Mutating a minibinder against a Streptomyces MerR family regulator

Target sequence: MRIGKLSQLTGASVRSLRYYEQSGLLTSRRGPGGHRIYDAADVAQVRFIQALLSVGLSTREIRELKQHCDQEPHQGVSRTTAVLLEQRHVLDGCISKLLKARAQLDDFIAEVRARDRGVSPRGMSYRGMSSHSD

Starting binder sequence: MSRRRRRRFGRLSPAEIALIRAYFELYDEFQRRRRELEAGGASEEAIRRLERDFKSPGELFVELLRAMARQQ

A model of the two together, with the target as the first chain:
Amino acid sequence: MRIGKLSQLTGASVRSLRYYEQSGLLTSRRGPGGHRIYDAADVAQVRFIQALLSVGLSTREIRELKQHCDQEPHQGVSRTTAVLLEQRHVLDGCISKLLKARAQLDDFIAEVRARDRGVSPRGMSYRGMSSHSD
Amino acid sequence: MSRRRRRRFGRLSPAEIALIRAYFELYDEFQRRRRELEAGGASEEAIRRLERDFKSPGELFVELLRAMARQQ
Repeated sequence: MRIGKLSQLTGASVRSLRYYEQSGLLTSRRGPGGHRIYDAADVAQVRFIQALLSVGLSTREIRELKQHCDQEPHQGVSRTTAVLLEQRHVLDGCISKLLKARAQLDDFIAEVRARDRGVSPRGMSYRGMSSHSD
Repeated sequence: MSRRRRRRFGRLSPAEIALIRAYFELYDEFQRRRRELEAGGASEEAIRRLERDFKSPGELFVELLRAMARQQ
């Protein structure tokens, strides 16, 4: 995708995106026409930068934190990263399932609301089936 | 631990710093693997799969960071 689409997807201005690239926080590559191109990882990277800004870090502090991370040996951090990434994959699966369940719930709520408008007001009790046999 | 190190990123807990470091490593690793795939002439599907594999973890790190920050 081009910088305009990245700006649209993230809400960051084109000027901010270029500043992030100049600061080494965003990496782009050139397409066939010489245009800068970005991908889905760049969307996530921009959103991560925005999250850091929202907790009160300046762009300069974010750059310094990245430079600090780049200069230290990755051996111990790489093992910690691998553990977090594995937990991350598990959580992704859970999030995907929850999003599907939410969509199904939205459909059910719409059905219930349509039934309430089309049928006289009724309590939550069911004569043929009761889930509340406390 | 030294107050000097905590003071440099004093608004961030050690857990938040570890999360941030993990995310930077994930992003750099993705960019390296993408360059390798493109240089090797990998299919568009292989590149798209790599992108999908990074996007979801990246979004989760953002949500975790925001949740941790709200507690501070």

The target is a MerR family transcriptional regulator from Streptomyces, and the binder has 72 residues. Binder helices 2 and 3 lie against a nonpolar patch formed by target Phe48, Ala51, Leu52, Val55 and Leu65. Charged target residues border it, with Arg29, Asp39 and Asp42 toward one end and Glu61, Glu64 and Lys66 toward the other. All structures and binding effects here are model predictions, and experiments might show otherwise.

Each design mutates the template, meaning the best binder so far, and is compared with it.

Design 1 carries p.Arg34Lys in helix 2 and is a poorer predicted binder. Binder Arg34 forms a salt bridge with target Asp39 and lies against target Arg29, despite their like charges. With lysine, the binder cannot be placed reliably. Since the charge is preserved, arginine's reach or flat guanidinium group may be what matters. The template is unchanged.

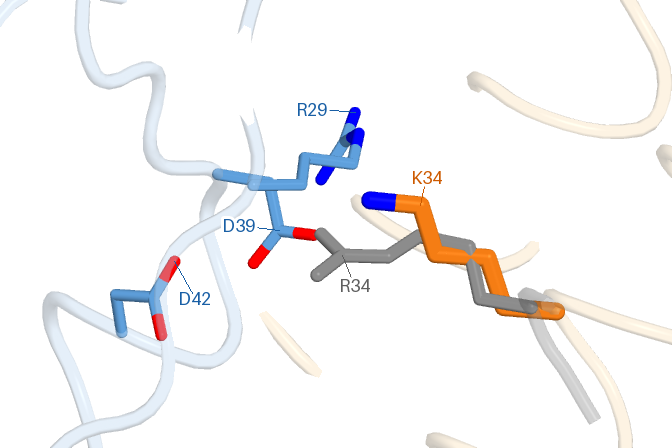
The p.Arg34Lys site overlaid on the template's pose near target Arg29, Asp39 and Asp42, with the old side chain gray, the new one orange and target residues blue. In every panel, a dashed line is a polar contact in that particular model; the description keeps to bonds found in a majority of the models.

Design 2 combines p.Leu26Lys and p.Gln31Leu in helix 2, and the pair is computed to be unfavorable. Binder Leu26 has no consistent target contact, while Gln31 only brushes target Thr27, Asp39, Ala41 and Asp42. The variant's pose is uncertain, and such marginal contacts do not explain the loss. Neither mutation is kept.

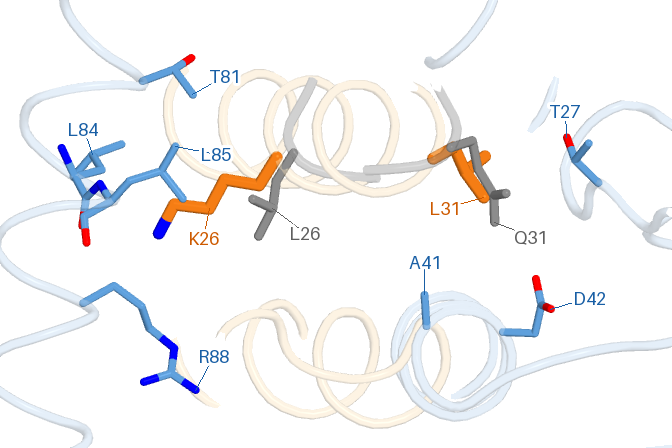
The p.Leu26Lys and p.Gln31Leu sites overlaid on the template's pose, with target Thr27, Ala41, Asp42, Thr81, Leu84, Leu85 and Arg88.

Design 3 pairs p.Glu25Lys with p.Arg34Gln, both in helix 2, and predicted binding is reduced. Binder Glu25 only grazes target His74, whereas Arg34 supplies the salt bridge to target Asp39, which neutral glutamine cannot form. No dependable pose emerges. This fits a need for arginine at 34, although the charge reversal at 25 may contribute. Both mutations are dropped.

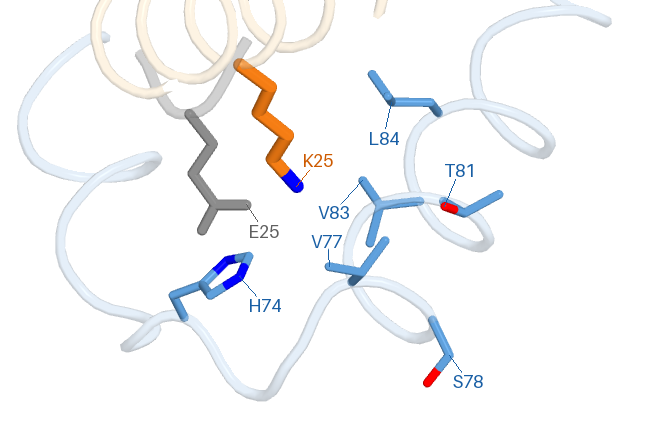
The p.Glu25Lys site with target His74, Val77, Ser78, Thr81, Val83 and Leu84.

Design 4 carries p.Glu25Ser in helix 2, and predicted binding is essentially unchanged. The binder shifts, and the faint contact with target His74 gives way to a hydrogen bond from the serine to target Gln87. Glutamate seems dispensable here, but the new bond brings no clear gain, so the template stays.

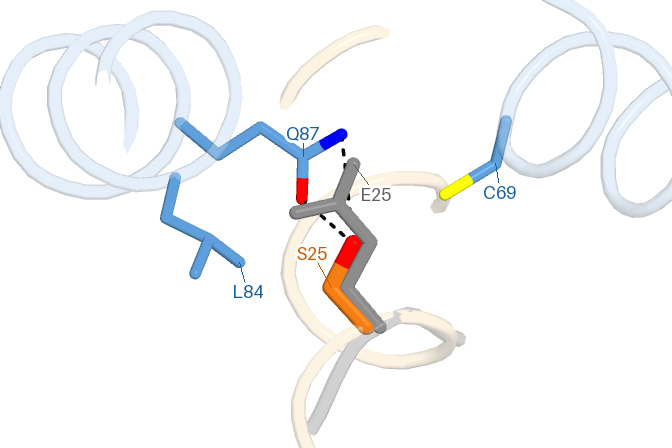
The p.Glu25Ser site with target Cys69, Leu84 and Gln87, the old binder overlaid on the new pose.

Design 5 introduces p.Ile20Val in helix 2 and is about neutral in the calculation. Like isoleucine, valine nestles against target Phe48, Leu52 and Leu65. The pose moves, and binder Ala22 meets target Val83. The patch apparently accepts a slightly smaller branched hydrophobe, but the template retains Ile20.

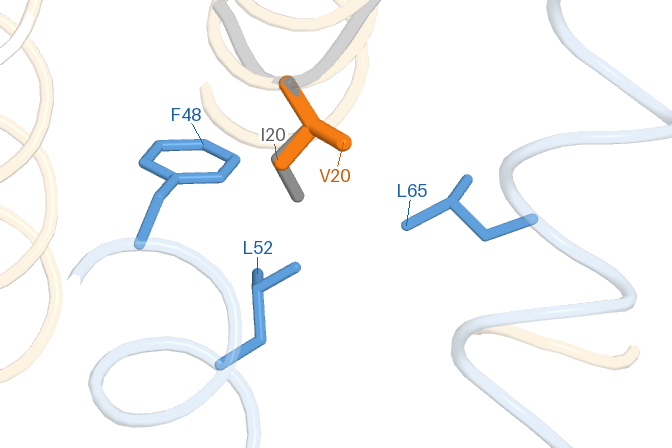
The p.Ile20Val site with target Phe48, Leu52 and Leu65, the old binder overlaid on the new pose.

Design 6 combines p.Tyr27Arg in helix 2 with p.Val62Trp in helix 3 and is predicted to weaken binding. Binder Tyr27 hydrogen-bonds to target Asp42 and the Thr27 backbone while resting on target Ala41 and Gln45. Binder Val62 touches target Phe48. The variant has no trustworthy pose. Tryptophan may crowd Phe48, or arginine may fit poorly in the tyrosine's place; the two effects cannot be separated. Neither mutation is retained.

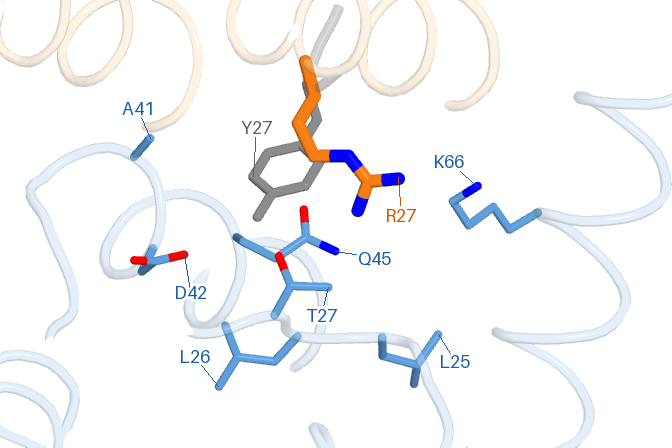
The p.Tyr27Arg site with target Leu25, Leu26, Thr27, Ala41, Asp42, Gln45 and Lys66.

Design 7 carries p.Glu51Ile in helix 3 and is predicted to strengthen binding. Binder Glu51 sits near target Asp39, putting negative charges together. Isoleucine only skims target Ala40 and Ala41, so relief of repulsion is a likelier cause than new packing. The gain comes even though the pose shifts, separating binder Tyr27 from target Ala41 and binder Phe30 from target Asp39. This design becomes the template.

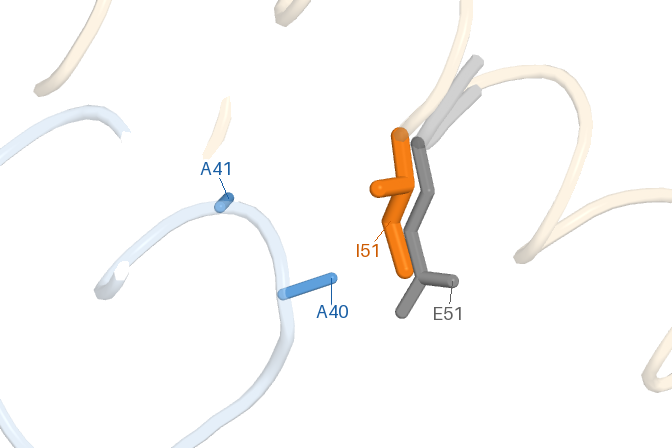
The p.Glu51Ile site with target Ala40 and Ala41, the old binder overlaid on the new pose.

Design 8 pairs p.Arg11Asn, in the loop after helix 1, with p.Ile51Lys in helix 3 and is disfavored by the calculation. Binder Arg11 hydrogen-bonds to the backbone of target Gly56, which the shorter asparagine may not reach. Lysine at 51 might complement target Asp39, but it also puts a charge where isoleucine skims target Ala40 and Ala41. With the pose unresolved, either mutation could be responsible, and both are discarded.

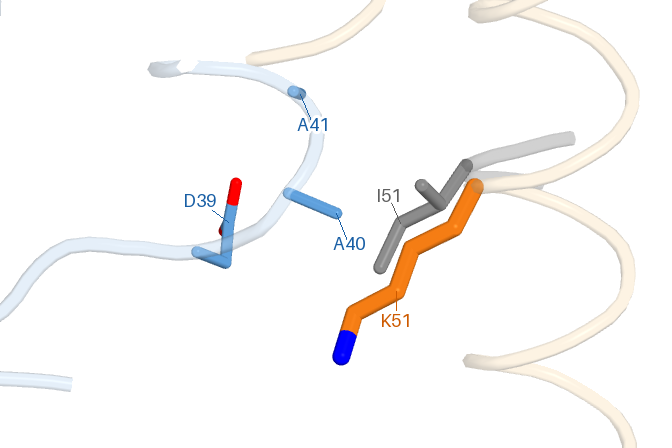
The p.Ile51Lys site overlaid on the template's pose, with target Asp39, Ala40 and Ala41.

Design 9 introduces p.Tyr27Asn in helix 2 and leaves predicted binding about the same. The tyrosine's hydrogen bonds to target Thr27 and Asp42 disappear, and asparagine bonds to target Gln45, which the ring had rested against. Binder Tyr23 also loses its packing with that glutamine. A small polar residue can apparently substitute for the ring here. The template keeps Tyr27.

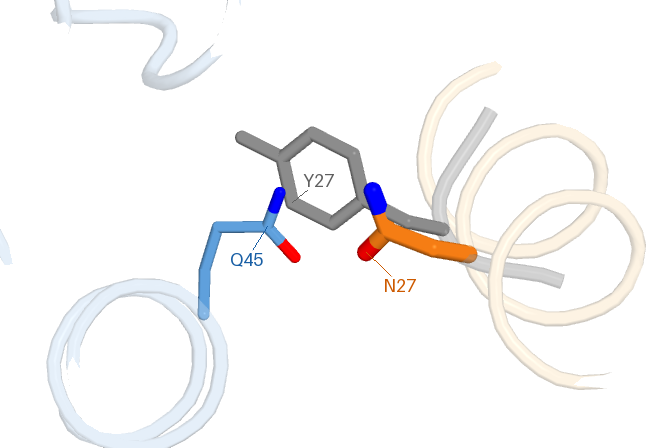
The p.Tyr27Asn site with target Gln45, the old binder overlaid on the new pose.

Design 10 combines p.Gly40Ala in helix 2 with p.Val62Thr in helix 3, and predicted binding is greatly improved. Neither glycine nor alanine at 40 makes a lasting target contact, and threonine, similar in shape to valine, still touches target Phe48. Nearby, binder Leu65 gains contact with target Phe48 and binder Arg66 with target Ala51. Alanine may stabilize the helix, or threonine may let helix 3 seat better, but neither is tested alone. Both enter the template.

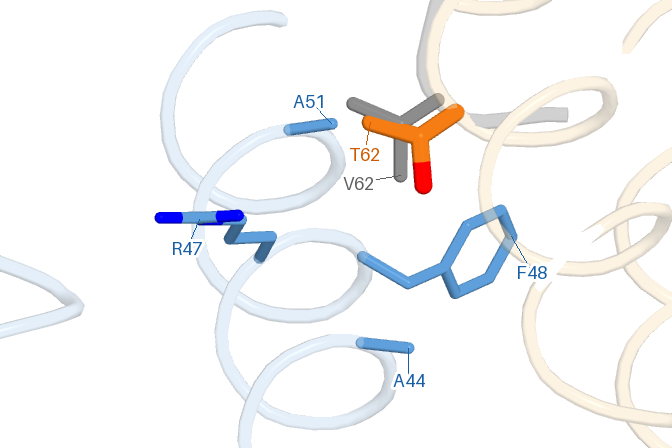
The p.Val62Thr site with target Ala44, Arg47, Phe48 and Ala51, the old binder overlaid on the new pose.

Design 11 carries p.Phe9Ala in the loop and p.Leu19Gln in helix 2, and is computed to be unfavorable. Binder Phe9 covers target Glu61, Glu64 and Leu65, contacts that alanine loses. Binder Leu19 only brushes target Val83, whereas glutamine hydrogen-bonds to that residue's backbone and meets target Glu86, Gln87 and Val90. Among other rearrangements, hydrogen bonds from binder Arg21 to target His68 and from binder Tyr23 to target Gln45 vanish. Losing the ring plausibly outweighs the added contacts, although its effect is not isolated. The template stands.

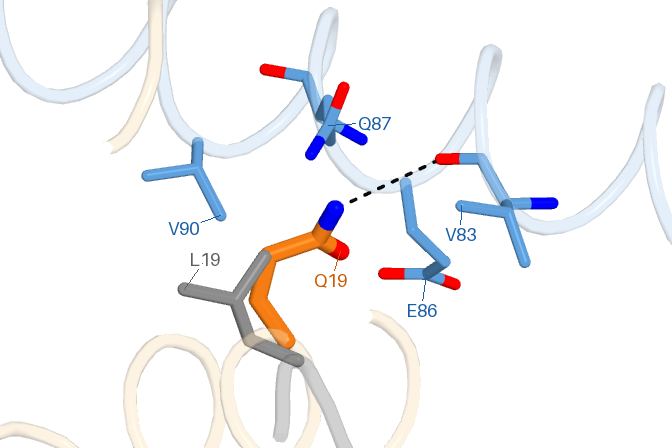
The p.Leu19Gln site with target Val83, Glu86, Gln87 and Val90.

Design 12 introduces p.Phe30Leu in helix 2 and is a much poorer predicted binder. The phenylalanine lies against target Ala41, which leucine scarcely reaches. The binder shifts, gaining hydrogen bonds through its Tyr23 and Tyr27, but binder Arg21 loses target His68 and binder Lys55 loses target Ala40. The ring's size and flat face probably help set the whole pose, so hydrophobicity alone seems insufficient. Phe30 stays.

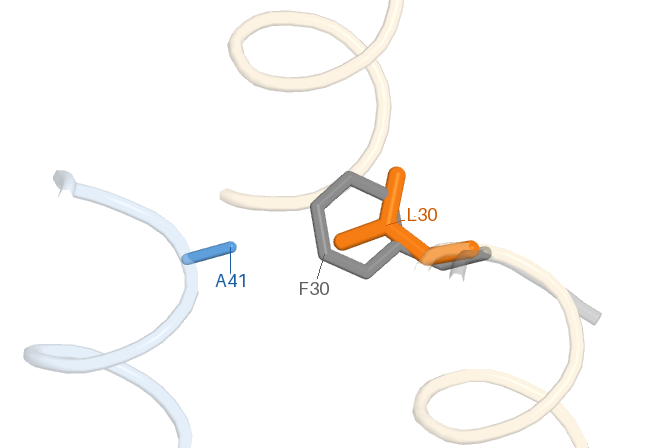
The p.Phe30Leu site with target Ala41, the old binder overlaid on the new pose.

Design 13 pairs p.Ile20Val with p.Arg21Trp in helix 2, and predicted binding is roughly unchanged. Position 20 keeps target Leu52 while exchanging target Leu65 for Phe48. Binder Arg21 touches target Cys69, hydrogen-bonds to His68 and forms a salt bridge with Glu72. Tryptophan lies against those same residues and bonds to the backbone of target Leu65, perhaps making up in packing what it loses in charge pairing. Neither mutation is adopted.

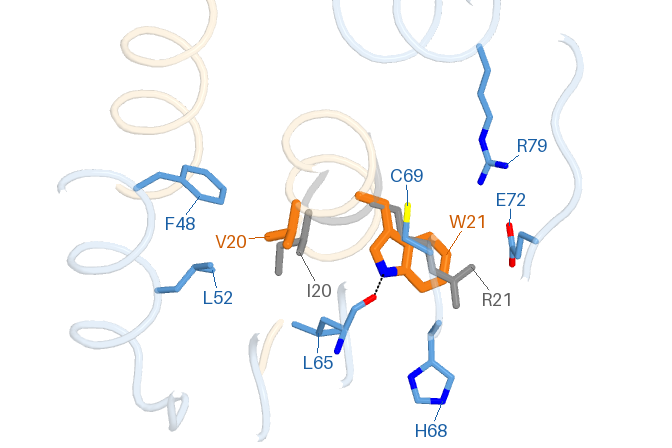
The p.Ile20Val and p.Arg21Trp sites with target Phe48, Leu52, Leu65, His68, Cys69 and Glu72.

Design 14 combines p.Arg5Leu in helix 1 with p.Pro57Leu in helix 3 and is favored by the calculation. Binder Arg5 has no persistent contact, but leucine reaches target Leu65 and His68. Binder Pro57 grazes target Leu84, while its replacement settles against target Leu85 and Arg88. As the pose shifts, binder Arg8 takes over from Arg21 in bonding to target His68, and binder Arg11 regains target Gly56 and Glu61. The salt bridge from binder Glu38 to target Arg29 is lost. Either leucine could help by covering more target surface, and both enter the template.

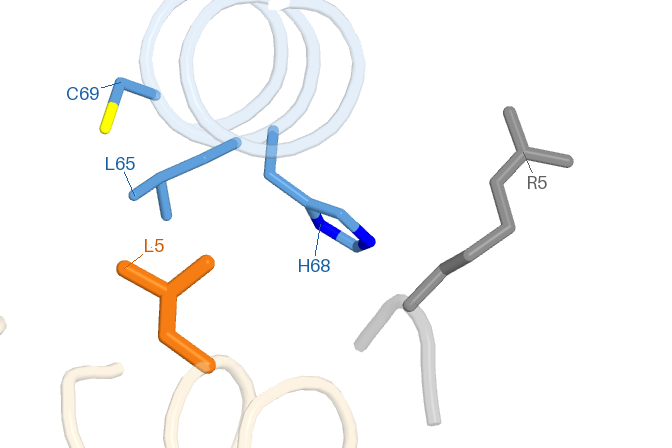
The p.Arg5Leu site with target Leu65, His68 and Cys69, the old binder overlaid on the new pose.

Design 15 carries p.Ser56Arg and p.Arg66Ile in helix 3, with little effect on predicted binding. Binder Ser56 touches target Arg88, whereas arginine at 56 finds no regular partner, possibly because of the like charge. Isoleucine at 66 preserves the contact with target Ala51, suggesting that this contact needs only a carbon chain. The template is unchanged.

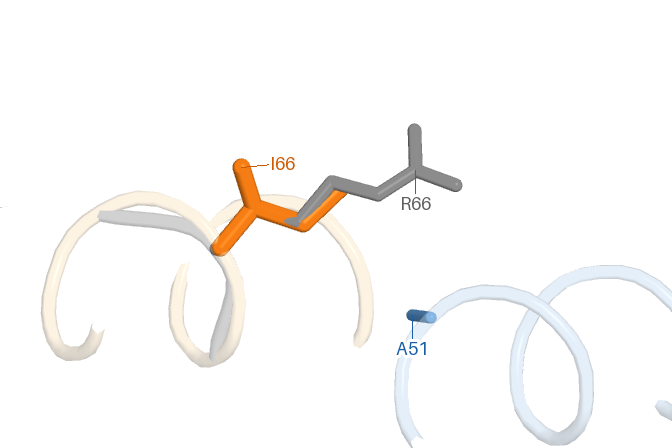
The p.Arg66Ile site with target Ala51, the old binder overlaid on the new pose.

Design 16 pairs p.Arg21Tyr in helix 2 with p.Leu65Pro in helix 3 and is strongly disfavored by the calculation. Tyrosine keeps target Cys69 and exchanges Glu72 for Leu65 and His68 of the target. Binder Leu65 spans target Phe48, Ala51 and Leu52, but proline retains only Leu52. The pose shifts, and binder Tyr27 loses a hydrogen bond to target Thr27. Since design 13 tolerates an aromatic at 21, the likelier cause is proline, which reduces core packing and tends to break helices. Both mutations are dropped.

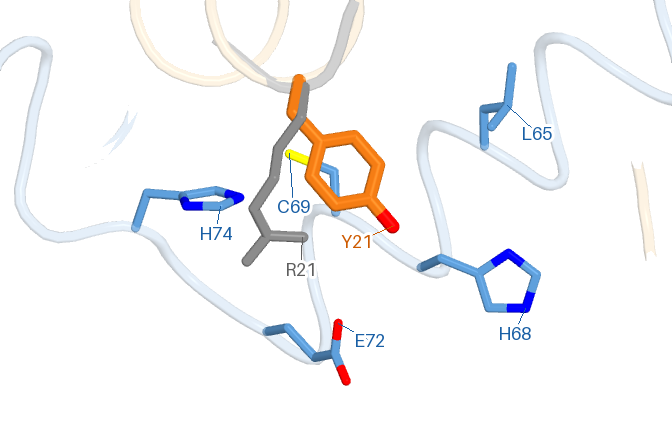
The p.Arg21Tyr site with target Leu65, His68, Cys69, Glu72 and His74, the old binder overlaid on the new pose.

Design 17 combines p.Ile20Glu and p.Phe30Trp in helix 2 and is predicted to weaken binding severely. Binder Ile20 rests on target Leu52 and Leu65, and binder Phe30 on target Ala41. The variant cannot be positioned with confidence. Burying glutamate among leucines would be costly, and tryptophan may be too bulky at a position already sensitive to shape. Either could account for the result, and neither is kept.

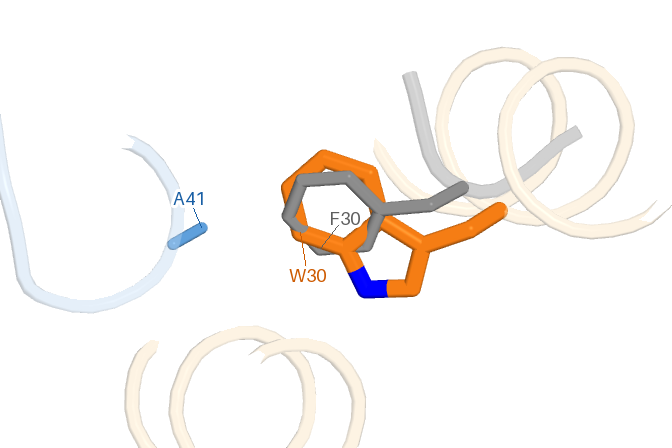
The p.Phe30Trp site overlaid on the template's pose, with target Ala41.

The best design is design 14, which carries p.Arg5Leu, p.Gly40Ala, p.Glu51Ile, p.Pro57Leu and p.Val62Thr. It is a far better predicted binder than the start, with a confidently modelled interface.

Final binder sequence: MSRRLRRRFGRLSPAEIALIRAYFELYDEFQRRRRELEAAGASEEAIRRLIRDFKSLGELFTELLRAMARQQ

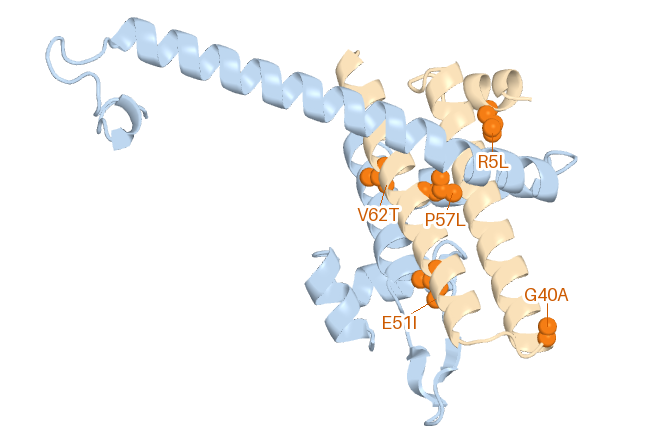
The whole final complex, with the target pale blue, the binder pale orange and side chains that differ from the start as orange spheres.

The predictions favor nonpolar cover over target Phe48, Ala51, Leu52 and Leu65, supplied by binder Leu65, isoleucine or valine at 20, and the rings of Phe9, Tyr23, Phe24 and Phe61. Leucines at binder 5 and 57, favored as a pair, extend that cover toward target His68 and Leu85. Binder Ala40 and Thr62 are likewise favored together, for uncertain reasons. Near target Asp39 and Ala41, the calculations prefer phenylalanine at binder 30, arginine at 34 and uncharged isoleucine at 51. Binder Arg11 adds polar links to target Gly56 and Glu61, while binder positions 21, 25, 27, 56 and 66 each tolerate at least one quite different side chain.

The clearest things to avoid, by these predictions, are glutamate at binder 51, leucine at 30 and lysine at 34. Paired mutations also argue, less directly, against charge at binder 20, proline at 65 and removal of the ring at 9.